# Reading an antibody interface with MbtH-like protein

The target is a bacterial MbtH-like protein: MPSEEKPETIYRVVRNHEEQYSIWFTDRELPPGWDEAGRSGTKDECLAYIEEVWTDMRPLSLRKRMDEAS

The starting antibody Fv, numbered sequentially along each chain: VH: QVQLVESGGGVVRPGRSLRLSCAASGFTLKNKRMNWVRQAPGKGLEWVAYIESDGGIKYYRDSVKGRFTISRDDSKNTLYLQMNSLRTEDTAVYYCARMTFKAPGPFLITVFFDVWGLGTTVTVSS VL: DIVMTQSPLSLSVTPGEPASISCRSSQSVVDNNGNNLLDWYLQKPGHSPQLLIYLGSYRDSGVPDRFSGSGSGTEYTLKISRVEAEDVGVYYCMQGKQIPFTFGQGTKLEIK

Co-folded model of the target and the binder:
């Protein structure tokens, strides 16, 4: 028999108040402090999107402190 | 296949400049976070510089800040390190390194150096 | 800066015997989600480094299961259950929690 591929798990991209990104289940409630970031897909698709949109990995609170100190 | 190849190393006297290049093949540099890591002869690994995927945010180790500039040209699929005012303590093999995300499960997300270049040697001596 | 301290700095092992390398950080390398932002890299003689373990305990693709990582907070351990000749090289831990990214001094593994 030829190989079979099971459907890959679909995740959604999530983002917190510190503008950090992660992935989460589509069928479970979001953890406190995290919101949908408007993209769903396979793990690889979600990670590729995160690479595209997360352009400053410093937490927002740290960014603000560094900007005020300069 | 995925590969990073550095060039531009050489032997120079203190106070001179060198420009390192890192050519990426097998993937597009666009949207990738890139780094330079160096290794002095017989010594360990030392992170040097970091550039965000859009090129807007750059970080440097303190000992090179103001002397080194990391940059990228995504249209040429190439990363650069401009090294000015070189010192003997900058003598090292210089690697470019790609960072990428891994997520072994939901919420378990990190970046790590997944691809390293072959290295180019910089020797600063009088 | 987070200082990463490895021990031992040199290790000589008979083939087939276990090896253990520890890495201590000067402050926690755990992020606010509980992730251990600690990697292990191997640099074989004459080669550039390669990833072995990420998030403290996850093996990269293609890494043999004789390699295992453990630890949390400030103390981490890399174990090789049965050392093989191809395992020779220098092992580095690295913290990825904050810039500047910092490596341990390295542990040179040799075969007796």
């Amino acid at each position: 028999m030829p190989s079979e591929e099971k459907p890959e798990t679909i995740y959604r991209v999530v983002r917190n108040h510190e503008e950090q990104y992660s992935i989460w289940f589509t069928d479970r409630e979001l953890p406190p402090g995290w919101d949908e970031a408007g993209r769903s897909g396979t793990k690889d698709e979600c990670l590729a999107y995160i690479e595209e949109v997360w352009t400053d990995m410093r937490p927002l609170s740290l960014r603000k402190r560094m900007d005020e100190a300069s | 296949q995925v590969q990073l190849v550095e060039s531009g190393g050489g032997v120079v006297r203190p106070g001179r400049s060198l420009r390192l290049s890192c050519a990426a093949s097998g993937f597009t540099l666009k949207n990738k976070r890139m780094n330079w890591v160096r290794q002095a002869p017989g010594k360990g690994l030392e992170w040097v510089a970091y550039i965000e995927s859009d090129g807007g945010i750059k970080y440097y180790r303190d000992s090179v800040k103001g002397r080194f500039t990391i940059s990228r040209d995504d249209s040429k699929n190439t990363l650069y390190l401009q090294m000015n005012s070189l010192r003997t303590e900058d003598t090292a093999v210089y690697y470019c390194a790609r960072m990428t995300f891994k997520a072994p499960g939901p919420f378990l997300i990190t970046v790590f150096f997944d691809v390293w270049g072959l290295g180019t040697t910089v020797t600063v001596s009088s | 800066d987070i200082v990463m301290t490895q021990s031992p700095l040199s290790l000589s092992v008979t083939p087939g015997e276990p090896a253990s390398i520890s890495c201590r950080s000067s402050q926690s390398v755990v992020d606010n989600n509980g992730n251990n932002l600690l990697d292990w890299y191997l640099q074989k003689p004459g080669h550039s480094p390669q990833l072995l373990i990420y998030l403290g305990s996850y093996r990269d693709s293609g890494v043999p299961d004789r390699f295992s990582g453990s630890g949390s907070g400030t103390e981490y351990t890399l174990k090789i259950s049965r050392v093989e000749a191809e395992d020779v090289g220098v092992y580095y831990c690295m913290q990825g929690k904050q810039i500047p990214f910092t490596f341990g001094q390295g542990t040179k593994l040799e075969i007796k």

All structures and binding effects here are computed, so however plausible they seem, none has been measured.

## CDR-H3 and its neighbours

VH Met99 only grazes target Glu51, and VL Gly96 has no steady target contact. What follows from VH Met99Leu + VL Gly96Val?

Prediction: Binding improves, and this design becomes the baseline on which further substitutions are made. VH Leu99 merely brushes target Met57, VL Val96 makes no lasting contact, and VH Arg33 shifts its packing from target Met57 to Glu51. These contacts do not explain the gain.

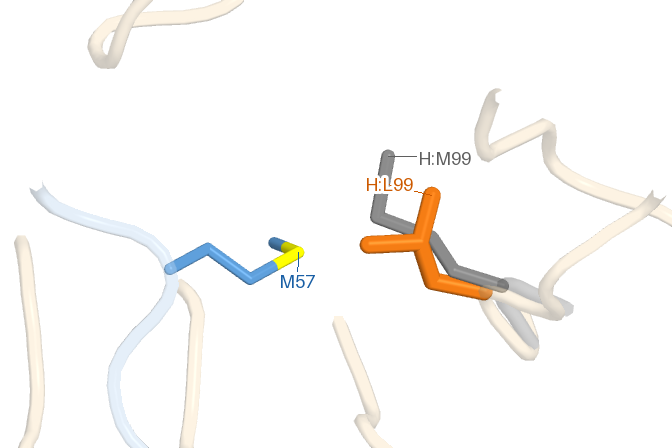
VH Met99Leu beside target Met57, with the old side chain gray, the new one orange and the target blue. Each close-up shows one of several predicted models, with close polar atoms joined by dashes; some don't hold up in repeat predictions, and the text doesn't count them.

VH Lys102 skims target Leu47, while VH Pro106 rests against target Tyr11, Trp24 and Phe25. How does VH Lys102Phe + VH Pro106Phe fare?

Prediction: A far weaker binder is expected. The complex cannot be modelled reliably, leaving no new contacts to interpret.

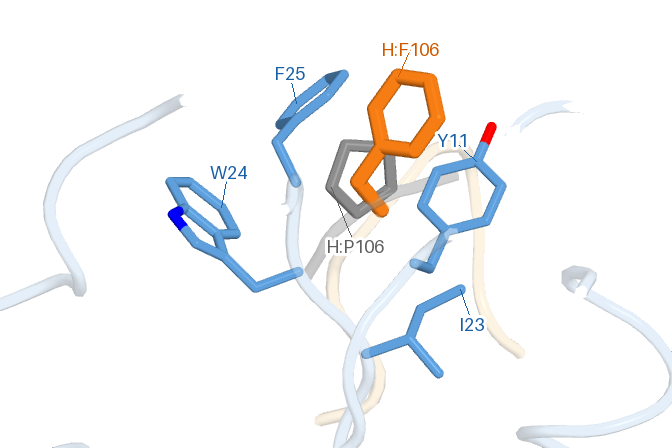
VH Pro106Phe with target Tyr11, Ile23, Trp24 and Phe25.

VH Tyr59 hydrogen-bonds to target Asp56 and Arg58. VH Phe107 lies against target Ser22, Trp24, Pro31 and Trp34 and pairs backbones with Ile23. What about VH Tyr59Lys + VH Phe107Gly?

Prediction: Binding is greatly impaired. The glycine keeps only the backbone bond, and the lysine puts a positive charge near target Arg58. Lost packing and repulsion probably both count, although VL Asn33 gains contact with target Trp34.

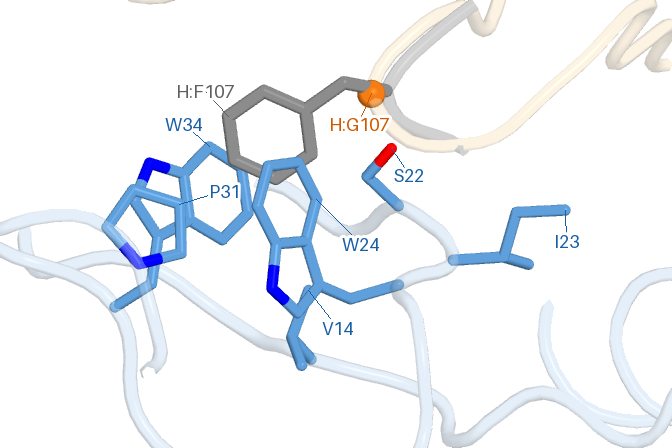
VH Phe107Gly with target Ser22, Ile23, Trp24, Pro31 and Trp34.

## Around the rim

VH Ser53 lightly touches target Glu51 and Thr55, as VH Gly105 does target Ile23 and Lys43. What does VH Ser53Arg + VH Gly105Leu do?

Prediction: The pair is predicted to impair binding severely. The arginine bonds to the backbone of target Glu51 and Glu52, but the leucine only grazes Lys43, and VH Phe107 loses its packing against target Ser22. Replacing glycine may distort the loop.

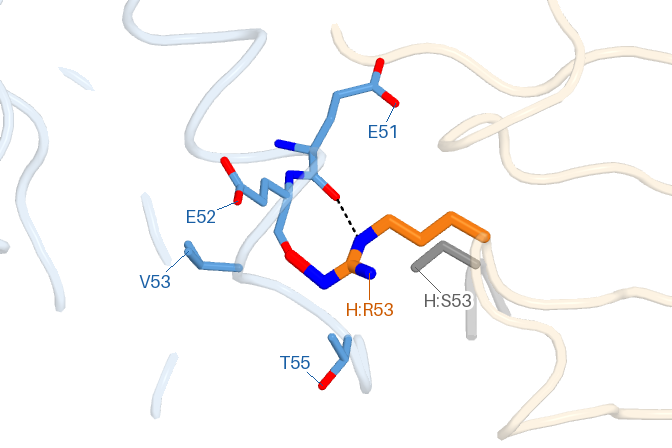
VH Ser53Arg with target Glu51, Glu52, Val53 and Thr55.

VH Asn31 just reaches target Glu51 and Glu52. Does VH Asn31Phe matter?

Prediction: Binding is about the same, and the baseline stands. The ring leans on target Glu52, a charged partner that probably offers it little.

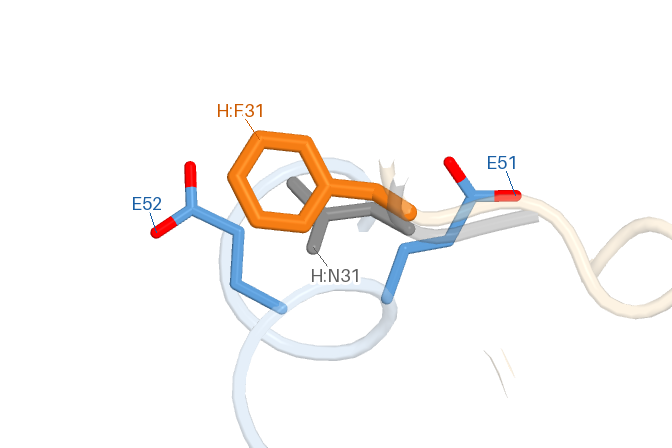
VH Asn31Phe beside target Glu51 and Glu52.

Take that lightly engaged asparagine again, along with the proline on target Tyr11, Trp24 and Phe25. What comes of VH Asn31Lys + VH Pro106Tyr?

Prediction: This is expected to be a much weaker binder. Yet the lysine forms a salt bridge with target Glu52, and the tyrosine keeps the proline's partners. The contacts leave the loss unexplained, though a bulky ring may strain the loop.

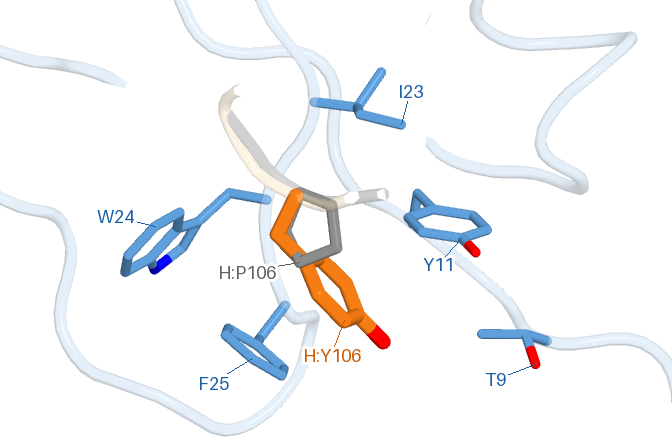
VH Pro106Tyr with target Tyr11, Trp24 and Phe25.

VH Ile57 sits against target Asp56. What happens with VH Ile57Leu?

Prediction: Binding is essentially unchanged, so isoleucine stays. Leucine makes the same contact, suggesting that branching matters little here.

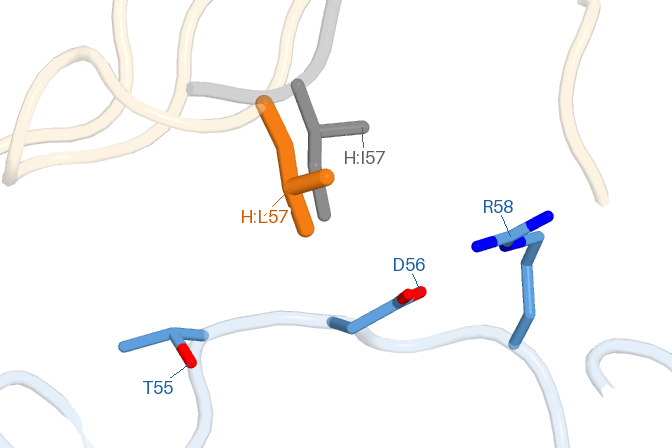
VH Ile57Leu near target Thr55, Asp56 and Arg58.

## The target's strand and helix

VH Phe107 covers target Ser22, Trp24, Pro31 and Trp34 while bonding to the Ile23 backbone. How does VH Phe107Leu compare?

Prediction: The substitution is predicted to improve binding and enters the baseline. Leucine retains the bond to target Ile23 and the packing against Trp24, Pro31 and Trp34, and its backbone now hydrogen-bonds to Ser22. A smaller hydrophobic side chain may let the loop settle better against the strand.

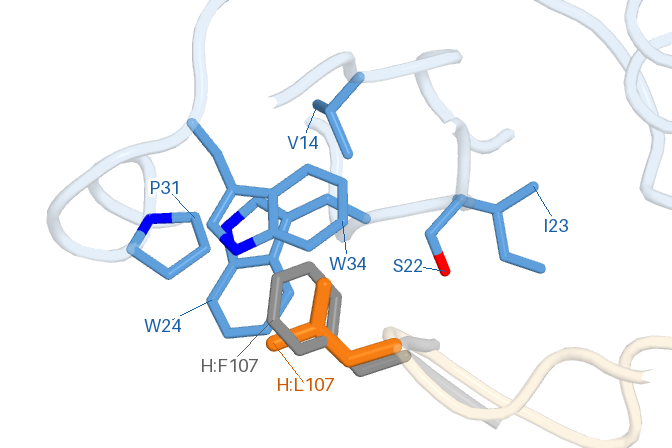
VH Phe107Leu among target Ser22, Ile23, Trp24, Pro31 and Trp34.

VH Ala103 nestles against target Ile23 and Leu47, its backbone bonded to Lys43. What is the effect of VH Ala103Val?

Prediction: Binding is sharply impaired. Valine keeps only target Ile23, and VH Ile109 loses its contact with target Ser22. The space seems too tight for a branched side chain.

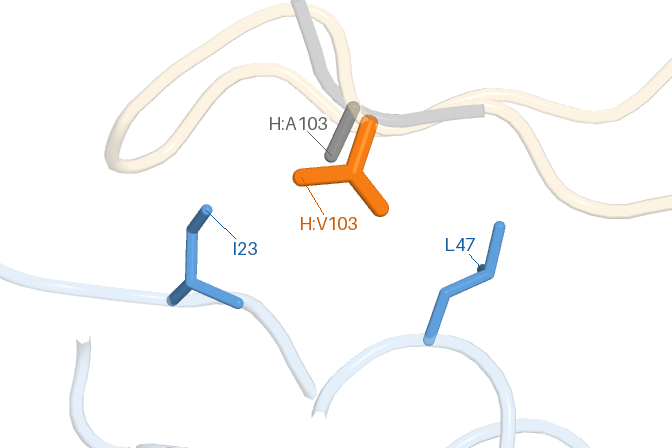
VH Ala103Val with target Ile23 and Leu47.

VH Leu107 holds the strand at target Ser22 and Ile23 and touches Trp24, Pro31 and Trp34, while VH Val111 meets target Met57. What about VH Leu107Pro + VH Val111Ala?

Prediction: Expect a far weaker binder. Proline, which has no backbone NH, loses the bond to target Ile23, and packing against Pro31 and Trp34 also goes. The alanine hardly reaches target Met57. Either substitution could be responsible.

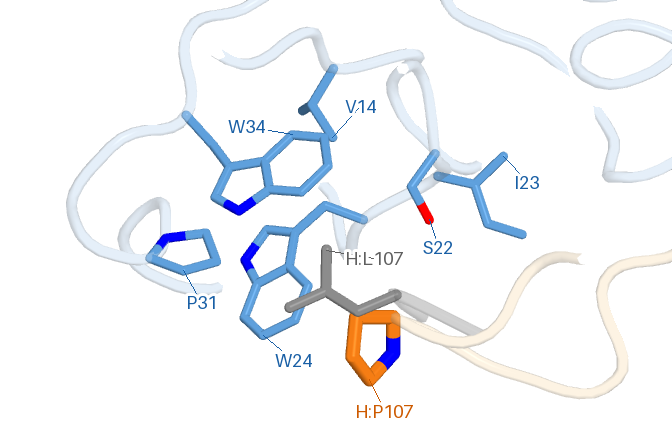
VH Leu107Pro with target Ser22, Ile23, Trp24, Pro31 and Trp34.

## The stretch from target Glu51 to Arg58

VH Tyr59 bonds to target Asp56 and Arg58 and lies along the arginine. Where does VH Tyr59Ile lead?

Prediction: It is predicted to impair binding. Isoleucine scarcely meets target Arg58, and VH Ile57 comes away from target Asp56. Tyrosine's reach and hydroxyl apparently suit this polar patch.

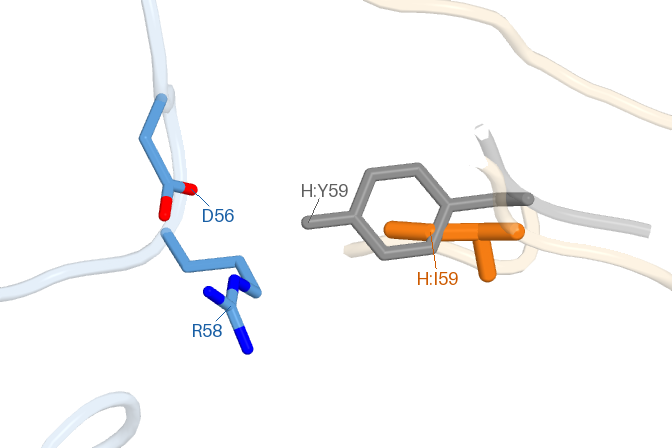
VH Tyr59Ile beside target Asp56 and Arg58.

VH Ser53 still only brushes target Glu51 and Thr55, and VH Gly105 target Ile23 and Lys43. How does VH Ser53Tyr + VH Gly105Tyr turn out?

Prediction: The design is expected to be a weaker binder. VH Tyr53 engages target Glu52 and Thr55, and VH Tyr105 reaches target Phe25. Added contacts may not repay the loss of a flexible glycine, though neither position is varied alone.

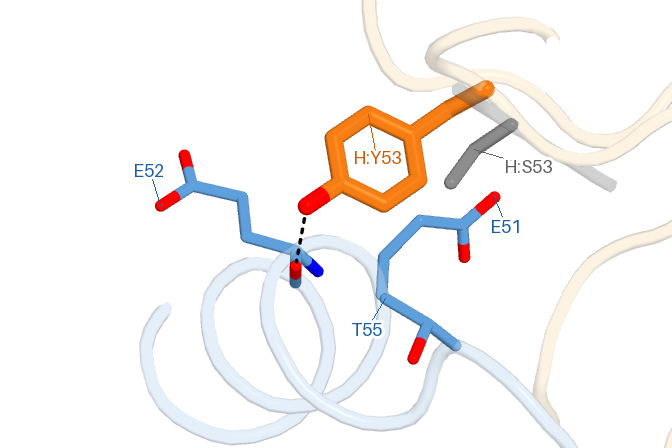
VH Ser53Tyr with target Glu51, Glu52 and Thr55.

VH Phe101 sits among target Ile50, Glu51, Trp54 and Met57. VL Asn33 bonds to target Gln20 and touches Trp34. What does VH Phe101Tyr + VL Asn33Tyr bring?

Prediction: Binding is heavily impaired. VH Tyr101 bonds to target Glu51 and the Trp54 backbone but loses Met57. VL Tyr33 bonds to target Asn16 without holding Gln20, and the salt bridge to target Glu51 passes from VH Lys32 to VH Arg33. A hydroxyl may fit the largely hydrophobic pocket poorly, but the VL substitution could matter as much.

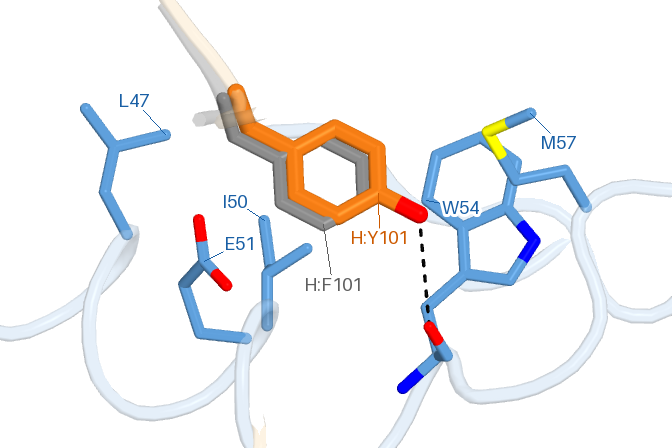
VH Phe101Tyr among target Ile50, Glu51, Trp54 and Met57.

## Aromatic patches and polar flanks

VH Pro106 lies on target Tyr11, Trp24 and Phe25. What changes with VH Pro106Thr?

Prediction: Binding holds level, and the baseline keeps proline. Threonine touches the same residues plus target Ile23, so compactness may matter more than proline's ring.

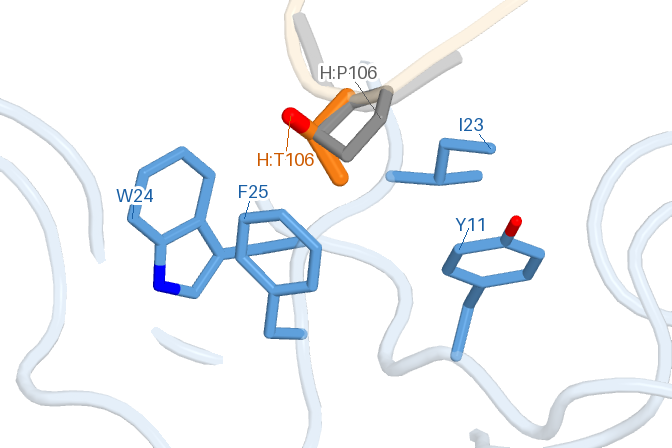
VH Pro106Thr with target Tyr11, Ile23, Trp24 and Phe25.

VH Glu52 rests on target Thr55, and VH Phe112 has no consistent target contact. What results from VH Glu52Ile + VH Phe112Val?

Prediction: A stronger binder is expected, and both substitutions join the baseline. The isoleucine keeps target Thr55, while the valine has no steady partner. VH Ile109 gains target Trp54, and VH Arg33 replaces VH Lys32 in the salt bridge to target Glu51. Removing a negative charge near target Asp56 may help, but the two substitutions' effects cannot be separated.

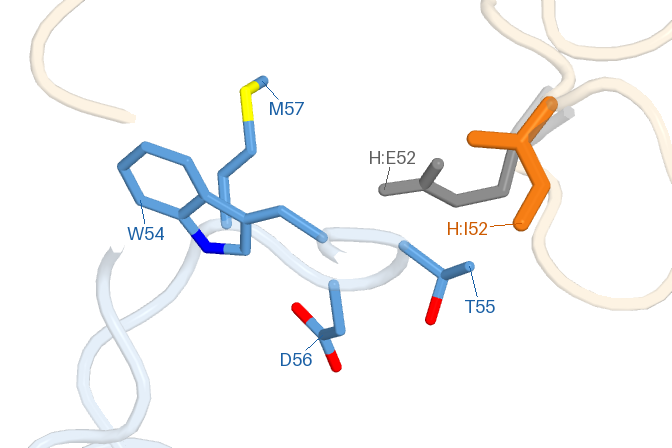
VH Glu52Ile near target Trp54, Thr55, Asp56 and Met57.

VH Leu107 bonds to target Ser22 and Ile23 and covers Trp24, Pro31 and Trp34, while VL Asn32 bonds to target Gln20. What about VH Leu107Asn + VL Asn32Tyr?

Prediction: The pair is predicted to impair binding. VH Asn107 keeps only target Ile23 and Trp24. The tyrosine meets target Gln20, Tyr21 and Trp34, but VL Asn33 loses its bonds to target Asn16 and Gln20. Poorer hydrophobic cover and disturbed hydrogen bonds may both contribute.

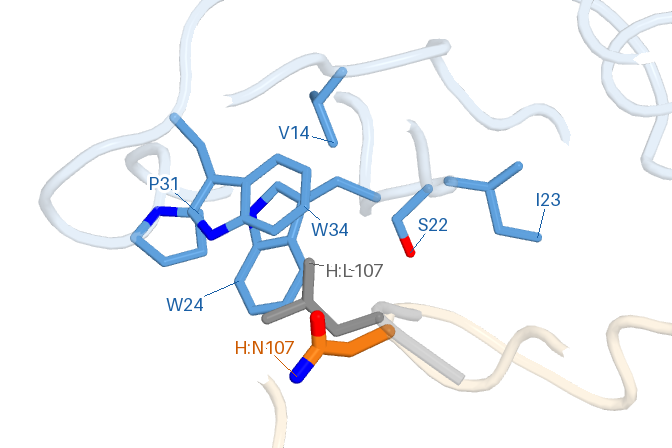
VH Leu107Asn with target Ser22, Ile23, Trp24, Pro31 and Trp34.

## The whole interface

The best design carries VH Glu52Ile + VH Met99Leu + VH Phe107Leu + VH Phe112Val + VL Gly96Val. Its interface is modelled confidently, and it is expected to be a far stronger binder than the start.

Its sequence: VH: QVQLVESGGGVVRPGRSLRLSCAASGFTLKNKRMNWVRQAPGKGLEWVAYIISDGGIKYYRDSVKGRFTISRDDSKNTLYLQMNSLRTEDTAVYYCARLTFKAPGPLLITVVFDVWGLGTTVTVSS VL: DIVMTQSPLSLSVTPGEPASISCRSSQSVVDNNGNNLLDWYLQKPGHSPQLLIYLGSYRDSGVPDRFSGSGSGTEYTLKISRVEAEDVGVYYCMQVKQIPFTFGQGTKLEIK

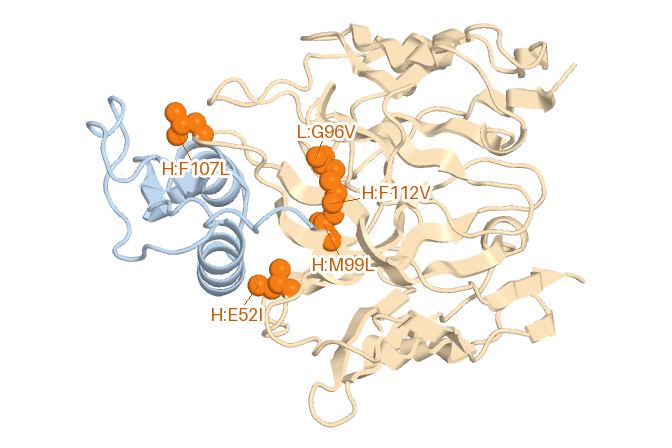
The final complex, with the target pale blue, the binder pale orange and side chains that differ from the start as orange spheres.

The predictions favor a closely fitted, hydrophobic CDR-H3. This means phenylalanine at VH 101, a small alanine at 103, compact proline or threonine at 106, and leucine at 107 with its backbone paired to target Ile23, supported by VH Ile109 and Val111. Around this core, they favor VH Tyr59 at target Asp56 and Arg58, a positive partner for target Glu51, the VL asparagines near target Gln20, and possibly an uncharged residue at VH 52.

VH 31 and 57 tolerate some change. Avoid extra bulk at VH 103 and loss of VH Tyr59. On the less certain evidence of paired substitutions, also avoid aromatic rings at VH 106, enlarging VH 53 and 105 together, and glycine, proline or asparagine at VH 107.